Biochemist: The target is the bacterial bleomycin resistance protein: MEDQPTLVGVATVFVVSNMADSIGHYRDALGFAVTFEYGNPISYACLCRDDVALHLLAAQNTKRLPGHGGICVFVKDVDRVYAELVSRGANVIQAPQNYDYGMRDFDVVDLDGNQLTFGTGSSA

The starting minibinder is: SLEAELKRLIAEEAEIVFDYAREVSEHSPDPRLRRIARRVGAELAAFVQHVQEGEPSIADLAQALRFLRKLASLAKQGDIEEIRRLF

Modelled complex:
């Protein structure tokens, strides 16, 4: 087998309007750790939680509009993650439900409207 | 210019890390290390793009170069896990 995959990884970058506020929100409300901050003032931040990486990009440093990002995060236990994020004060816009496409998931938005969906496969 | 030269040096150091991450992702017998390497490659690409496409100050470029030199040194030592911890 000599054909190598040509797409091998991905990094998620959300655009935010206030870097300090967003870093605080992801840390406190969503439980991410801030692993690297770049720039003065900070223009780029690398965050992670477990095996999930997320980068934040300051709106002042891009033509992209803040708040239009979205990701789906696969989790081991949707209801446990939901209960945790509610207790942290996350802005949950859709409570956990089982959907026709075979997933149980819920949605949160960050301070700018970037959306994170946390989900896993639902039992049939 | 100094900006252009720093961006060129940043690209050179980044290439060392990219090459190492690709080597680990393709050839490591440990599936956990292959996954880490793919993540490292993607996160590095996103960061380097930000540095190269922006209008960073000389101080910002110096910060990026120092970080990438540290990562490149770890790549030469074969330590993908420490590279991941720094991202």
């Amino acid at each position: 087998m000599e054909d190598q995959p040509t797409l091998v990884g991905v990094a998620t970058v959300f655009v935010v309007s206030n870097m300090a506020d967003s870093i605080g929100h992801y840390r406190d409300a969503l439980g991410f750790a801030v692993t690297f901050e770049y720039g003065n003032p900070i223009s780029y931040a690398c965050l992670c939680r477990d095996d999930v990486a997320l980068h934040l990009l300051a709106a002042q440093n891009t033509k992209r509009l803040p708040g239009h990002g979205g990701i789906c995060v696969f989790v081991k236990d949707v209801d446990r993650v939901y209960a945790e994020l509610v207790s942290r004060g996350a802005n949950v816009i859709q409570a956990p439900q089982n959907y026709d496409y075979g997933m149980r998931d819920f949605d949160v938005v960050d301070l700018d409207g970037n959306q994170l969906t946390f989900g896993t496969g639902s039992s049939a | 210019s100094l900006e252009a030269e720093l961006k060129r040096l940043i690209a050179e150091e980044a290439e060392i890390v990219f090459d190492y991450a690709r080597e680990v992702s393709e050839h490591s017998p440990d599936p956990r290390l292959r996954r880490i390497a793919r993540r490292v490659g993607a996160e590095l690409a996103a960061f380097v793009q930000h540095v190269q496409e922006g209008e960073p100050s000389i101080a910002d470029l110096a910060q990026a170069l120092r970080f990438l030199r540290k990562l490149a040194s770890l790549a030469k030592q074969g330590d993908i896990e420490e590279i991941r911890r720094l991202f």

Structural biologist: All the structures and effects here are model predictions, untested by experiment.

Biochemist: What does the binder swap H50F do? H50, in helix 2, packs against target Y38, S43, Y44, L57 and N61 and hydrogen-bonds to S43.

Structural biologist: No real change is expected, so H50 stays. Phenylalanine keeps the same neighbors without the hydrogen bond, suggesting that a ring matters more here than polarity.

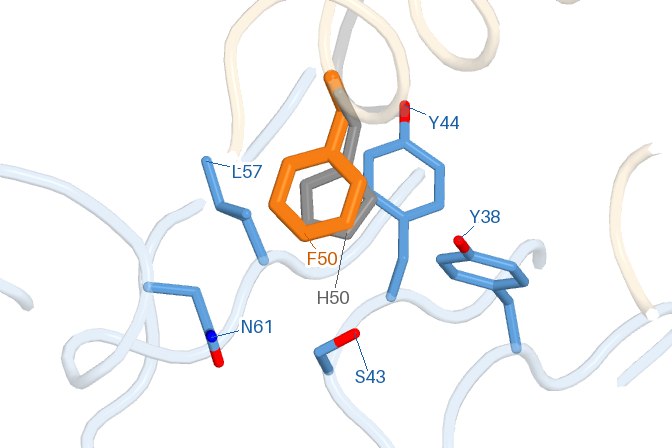
H50F beside target Y38, S43, Y44, L57 and N61, with the old side chain gray, the new one orange and target residues blue. The close-ups each come from a single predicted structure, whose polar contacts are dashed; some don't hold up in repeat predictions, and the text doesn't count them.

Biochemist: And E26S+R84N? E26 has no steady target contact, and R84 grazes target D50 and D51.

Structural biologist: The variant is expected to be neutral and is set aside. S26 brushes target Q4 and N84 loses contact, so these fringe interactions seem to count for little.

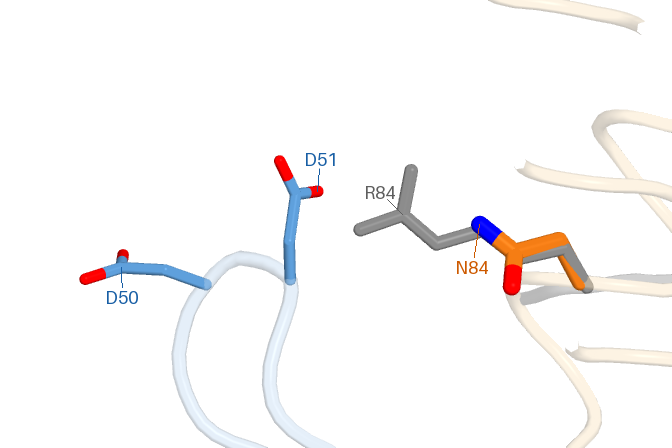
R84N near target D50 and D51.

Biochemist: What about A46E+L61I? A46 lightly touches target A11, V13, Y44 and H55, and L61 skims target Y38.

Structural biologist: That is expected to hurt badly, and no reliable binding pose emerges. A charged glutamate may not fit the largely nonpolar space around alanine, though the swaps aren't separated.

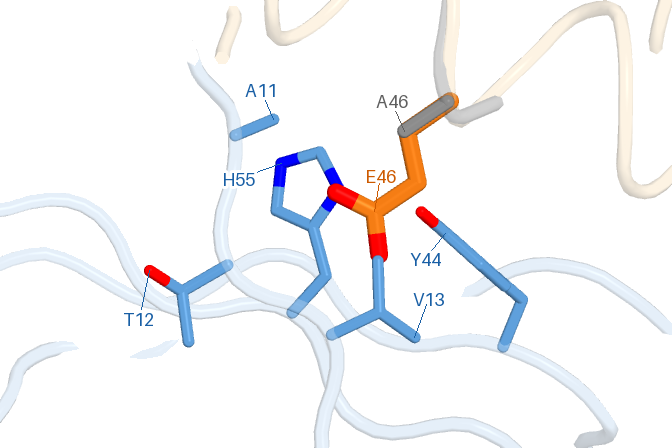
A46E laid onto the earlier design's pose, with target A11, T12, V13, Y44 and H55.

Biochemist: F87I changes the binder's tail, where F87 rests on target C46 and its backbone hydrogen-bonds to target T35.

Structural biologist: It is expected to help, and becomes the working design. I87 keeps the backbone bond but loses the C46 contact. A compact, branched side chain may settle better at this strand, though the contacts don't explain the gain.

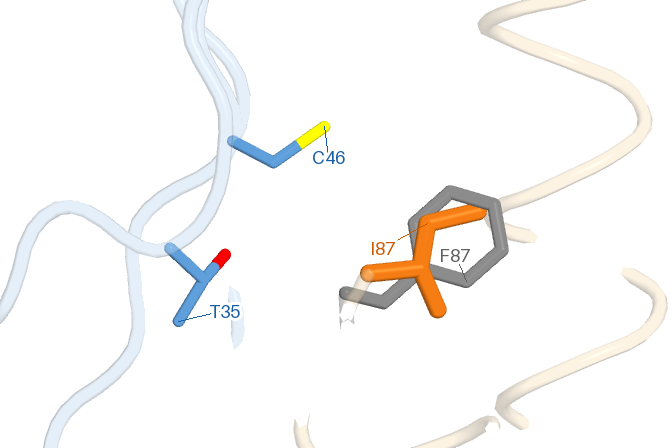
F87I with target T35 and C46.

Biochemist: How about H50M+V51I? H50 sits among target Y38, S43, Y44, L57 and N61, and V51 leans on Y38.

Structural biologist: Expect this pair to hurt. I51 still meets target Y38, but M50 keeps only Y38 and Y44. A flexible chain probably covers that patch less well than a ring, although I51 could contribute.

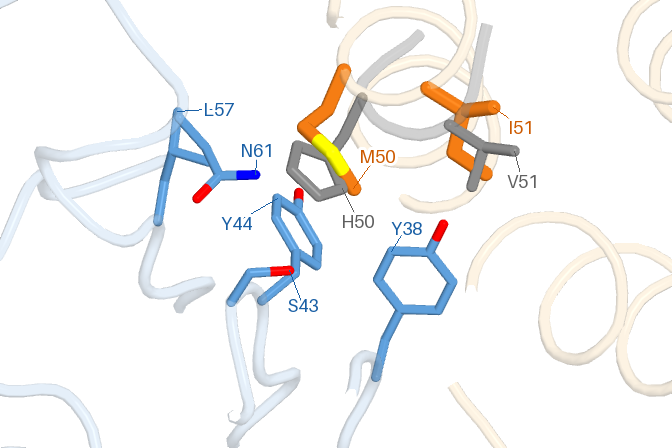
H50M+V51I with target Y38, S43, Y44, L57 and N61.

Biochemist: What happens with R38L+I87W? Binder R38 lies against target V8, and I87 has its backbone bond to target T35.

Structural biologist: They are expected to hurt a great deal. Both contacts survive and W87 reaches target C46, but binder R39 loses a hydrogen bond to the target D51 backbone. Tryptophan's bulk or the lost arginine might shift the fit.

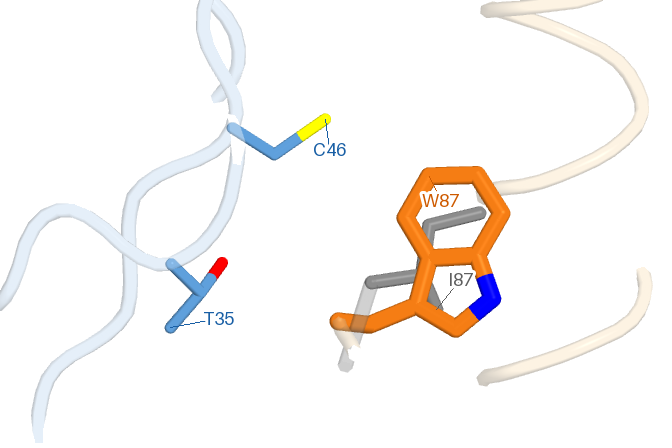
I87W with target T35 and C46.

Biochemist: And A42Y+F47L? A42 nestles against target G9, V10 and A11, while F47 meets target F36, Y38 and Y44.

Structural biologist: The variant is expected to hurt severely, leaving the binder's placement uncertain. Tyrosine may be too big for alanine's close fit, and leucine removes a ring from an aromatic cluster. Either could suffice.

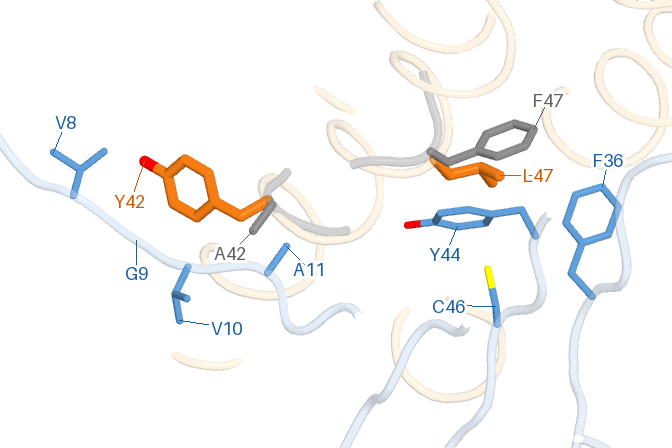
A42Y+F47L with target V8, G9, V10, A11, F36, Y44 and C46.

Biochemist: What of F47M+F67S? Both phenylalanines touch target F36, and F47 also touches target Y38 and Y44.

Structural biologist: These are expected to hurt heavily, with no trustworthy pose. Removing both rings probably strips too much cover from the target's aromatic surface.

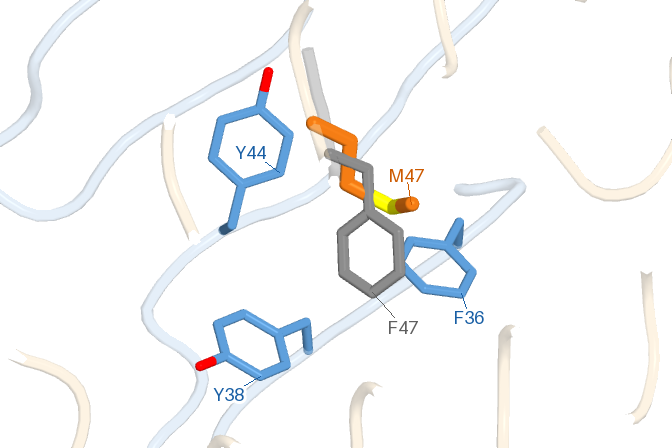
F47M with target F36, Y38 and Y44.

Biochemist: Take V51T+I87A. V51 contacts target Y38, and I87 bonds through its backbone to target T35.

Structural biologist: Together they are expected to hurt sharply, and the model finds no convincing complex. Threonine adds polarity and alanine removes bulk, so both plausibly weaken hydrophobic packing.

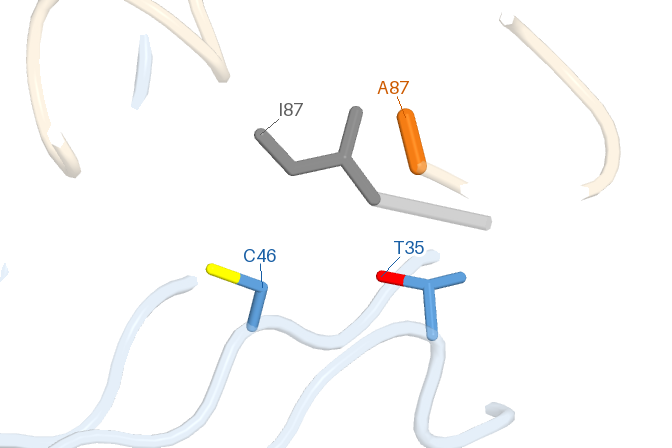
I87A with target T35 and C46.

Biochemist: What about E43D+L61I? E43 packs against target A53 and H55 and hydrogen-bonds to H55, while L61 grazes target Y38.

Structural biologist: Little difference is expected, so the working design stands. D43 keeps only packing with target H55, and I61 still grazes Y38. Binder D60 loses its backbone bond to target Y38, but Q63 gains contact with target F36. The tail also shifts, with the L86 backbone bonding to target T35 and that of I87 to target H55, which may compensate. Tolerance of I61 here points toward A46E as the earlier problem.

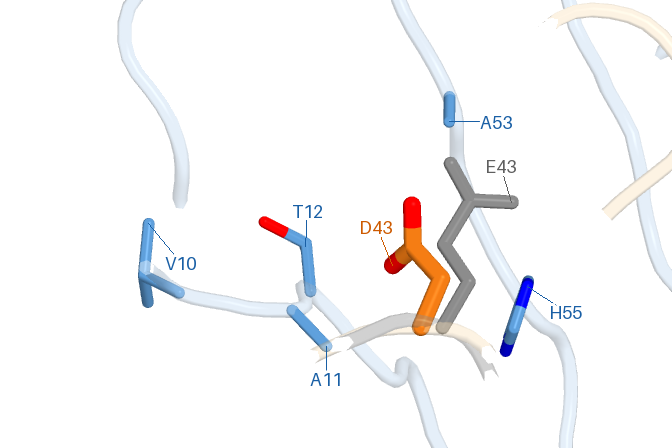
E43D with target V10, A11, T12, A53 and H55.

Biochemist: And H50F+P56H? H50 occupies the patch around target Y38 and S43, and P56, in a loop, only brushes Y38.

Structural biologist: This variant is expected to help, and both swaps join the working design. F50 retains histidine's packing partners, while H56 packs against and hydrogen-bonds to target Y38. Since H50F alone was neutral earlier, H56 is the likelier source, though it isn't tried alone.

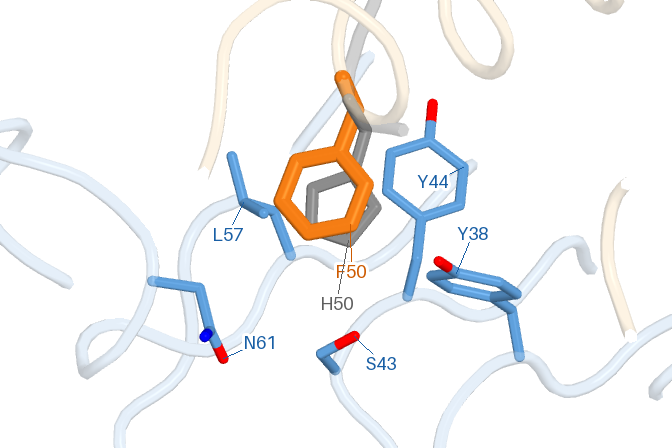
H50F with target Y38, S43, Y44, L57 and N61.

Biochemist: What does A62E+K76R do? Both sit in helix 3 with no steady target contact.

Structural biologist: The pair is expected to help and is carried forward. Neither new residue engages the target, so contacts don't explain it. An effect on the binder's own helix is possible.

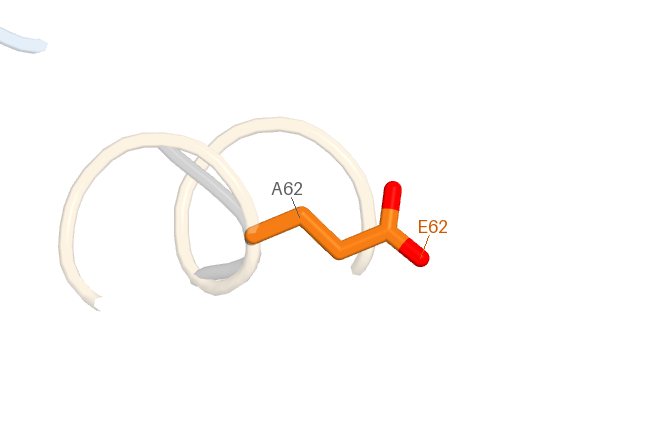
A62E, with no target residue close enough to draw.

Biochemist: Now E43D alone, where E43 touches target A53 and hydrogen-bonds to target H55?

Structural biologist: Here it is expected to hurt. The shorter aspartate again loses that bond and the A53 contact, with the same tail shift. Glutamate's reach seems useful, though the earlier neutral result suggests that context matters.

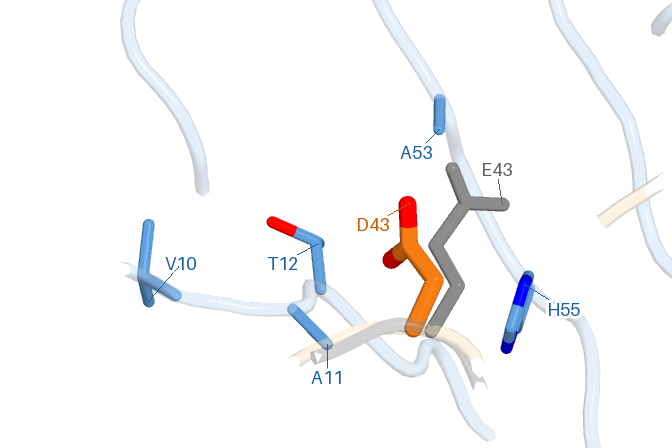
E43D with target V10, A11, T12, A53 and H55.

Biochemist: How does F50M+D60N fare? F50 spans target Y38, S43, Y44, L57 and N61. D60 touches target Y38 and G39 and hydrogen-bonds to the target N40 backbone.

Structural biologist: It is expected to hurt. N60 preserves those contacts, whereas M50 again keeps only target Y38 and Y44. The missing ring is the likelier cause, but losing the charge may matter too.

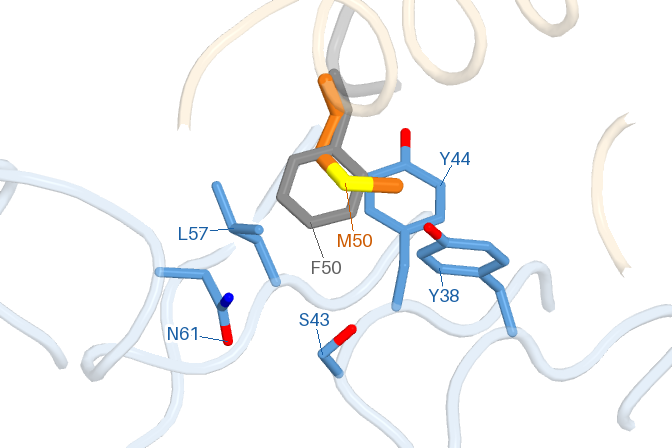
F50M with target Y38, S43, Y44, L57 and N61.

Biochemist: And I87L, at the residue whose backbone bonds to target T35?

Structural biologist: Even this conservative swap is expected to hurt. The L87 backbone bonds to target H55 instead, and binder E43 loses its own bond to H55. Isoleucine's shape, beyond its hydrophobicity, may help position the tail.

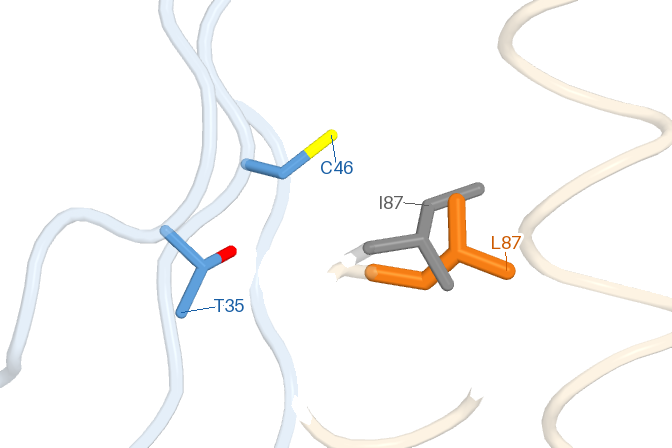
I87L with target T35 and C46.

Biochemist: What about H56V+L86Y? H56 packs against and hydrogen-bonds to target Y38, and L86 skims target T35 and F36.

Structural biologist: Expect them to hurt substantially. V56 hardly reaches target Y38, and Y86 remains a glancing contact. Binder D60 regains its backbone bond to Y38, apparently not enough to offset this. That supports a role for H56, without clearing Y86.

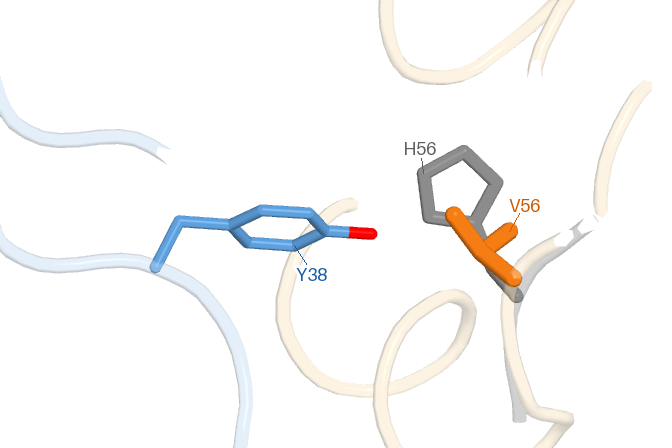
H56V with target Y38.

Biochemist: And R39Y? Binder R39 hydrogen-bonds to the backbone of target D50 and D51 and lies against target A53.

Structural biologist: That is expected to hurt. Y39 trades those contacts for target V10. Binder E43 moves toward target A11, losing A53 and its bond to H55. Binder R84 gains a bond to the target D51 backbone, and L86 replaces I87 at target T35. Arginine's long, hydrogen-bonding side chain probably suits this acidic loop better.

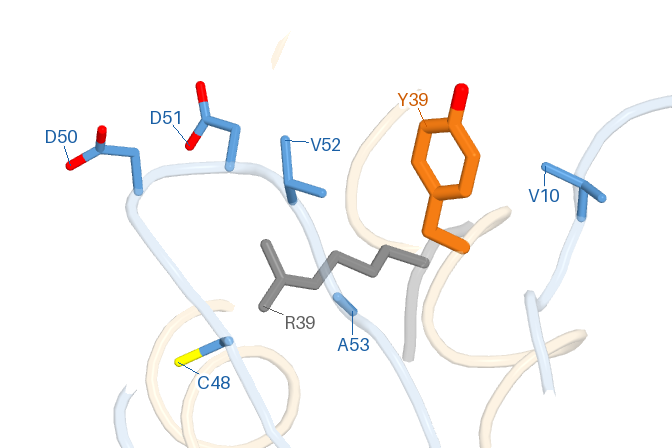
R39Y with target V10, C48, D50, D51, V52 and A53.

Biochemist: What happens with Q63K+F67Q? Q63 hydrogen-bonds to the backbone of target E37 and G39 and touches Y38 between them. F67 rests on target F36.

Structural biologist: The combination is expected to hurt. K63 keeps only the bond to target E37, while Q67 still meets F36. Lysine lacks an amide's ability to both donate and accept hydrogen bonds, and glutamine is a more polar partner for a ring, so both may contribute.

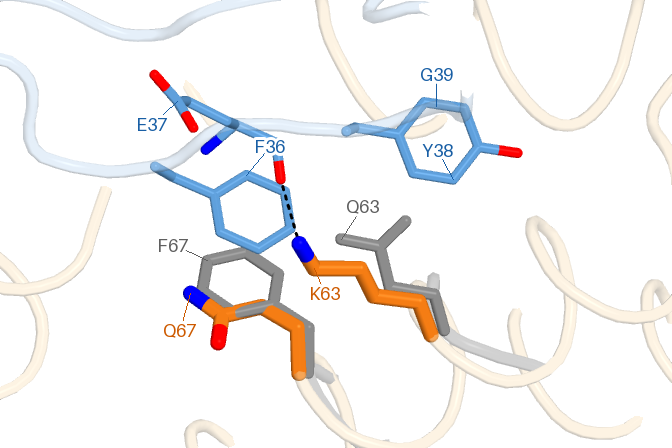
Q63K+F67Q with target F36, E37, Y38 and G39.

Biochemist: And L86Y+I87H? L86 lightly touches target T35 and F36, and I87 holds the backbone bond to T35.

Structural biologist: They are expected to hurt. Y86 takes over that bond, leaving H87 loosely beside target T35, L47, C48 and A53. The tail seems to slip, though neither swap can be blamed alone.

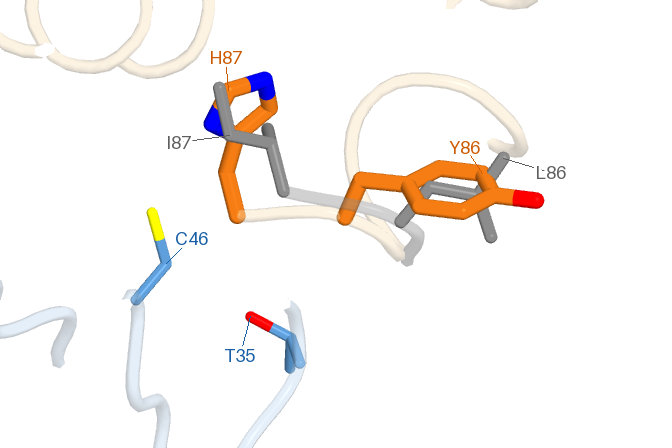
L86Y+I87H with target T35 and C46.

Biochemist: Which design comes out best overall?

Structural biologist: The one carrying H50F+P56H+A62E+K76R+F87I, predicted to be far better than the start, with a confidently modelled interface: SLEAELKRLIAEEAEIVFDYAREVSEHSPDPRLRRIARRVGAELAAFVQFVQEGEHSIADLEQALRFLRKLASLARQGDIEEIRRLI

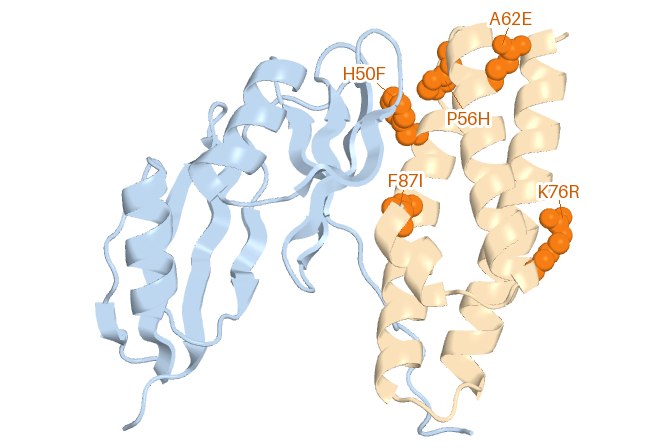
The final complex, with the target pale blue, the binder pale orange and the changed side chains as orange spheres.

Biochemist: So what does this target want from a binder?

Structural biologist: The predictions favor covering target F36, Y38 and Y44 with rings at binder positions 47, 50 and 67, supported by nonpolar V51 and A64 and by H56 bonding to target Y38. Around that core, they favor binder R39, D60 and Q63 hydrogen-bonding to target backbone, E43 reaching target H55, and isoleucine at 87 beside target T35. Binder E62 and R76 are favored together for unclear reasons.

They argue against replacing the rings with flexible or polar chains, shortening E43, or putting tyrosine at 39 or leucine at 87. Binder positions 42 and 46 appear best kept small, although that advice, like much of the case for the rings, rests on paired swaps.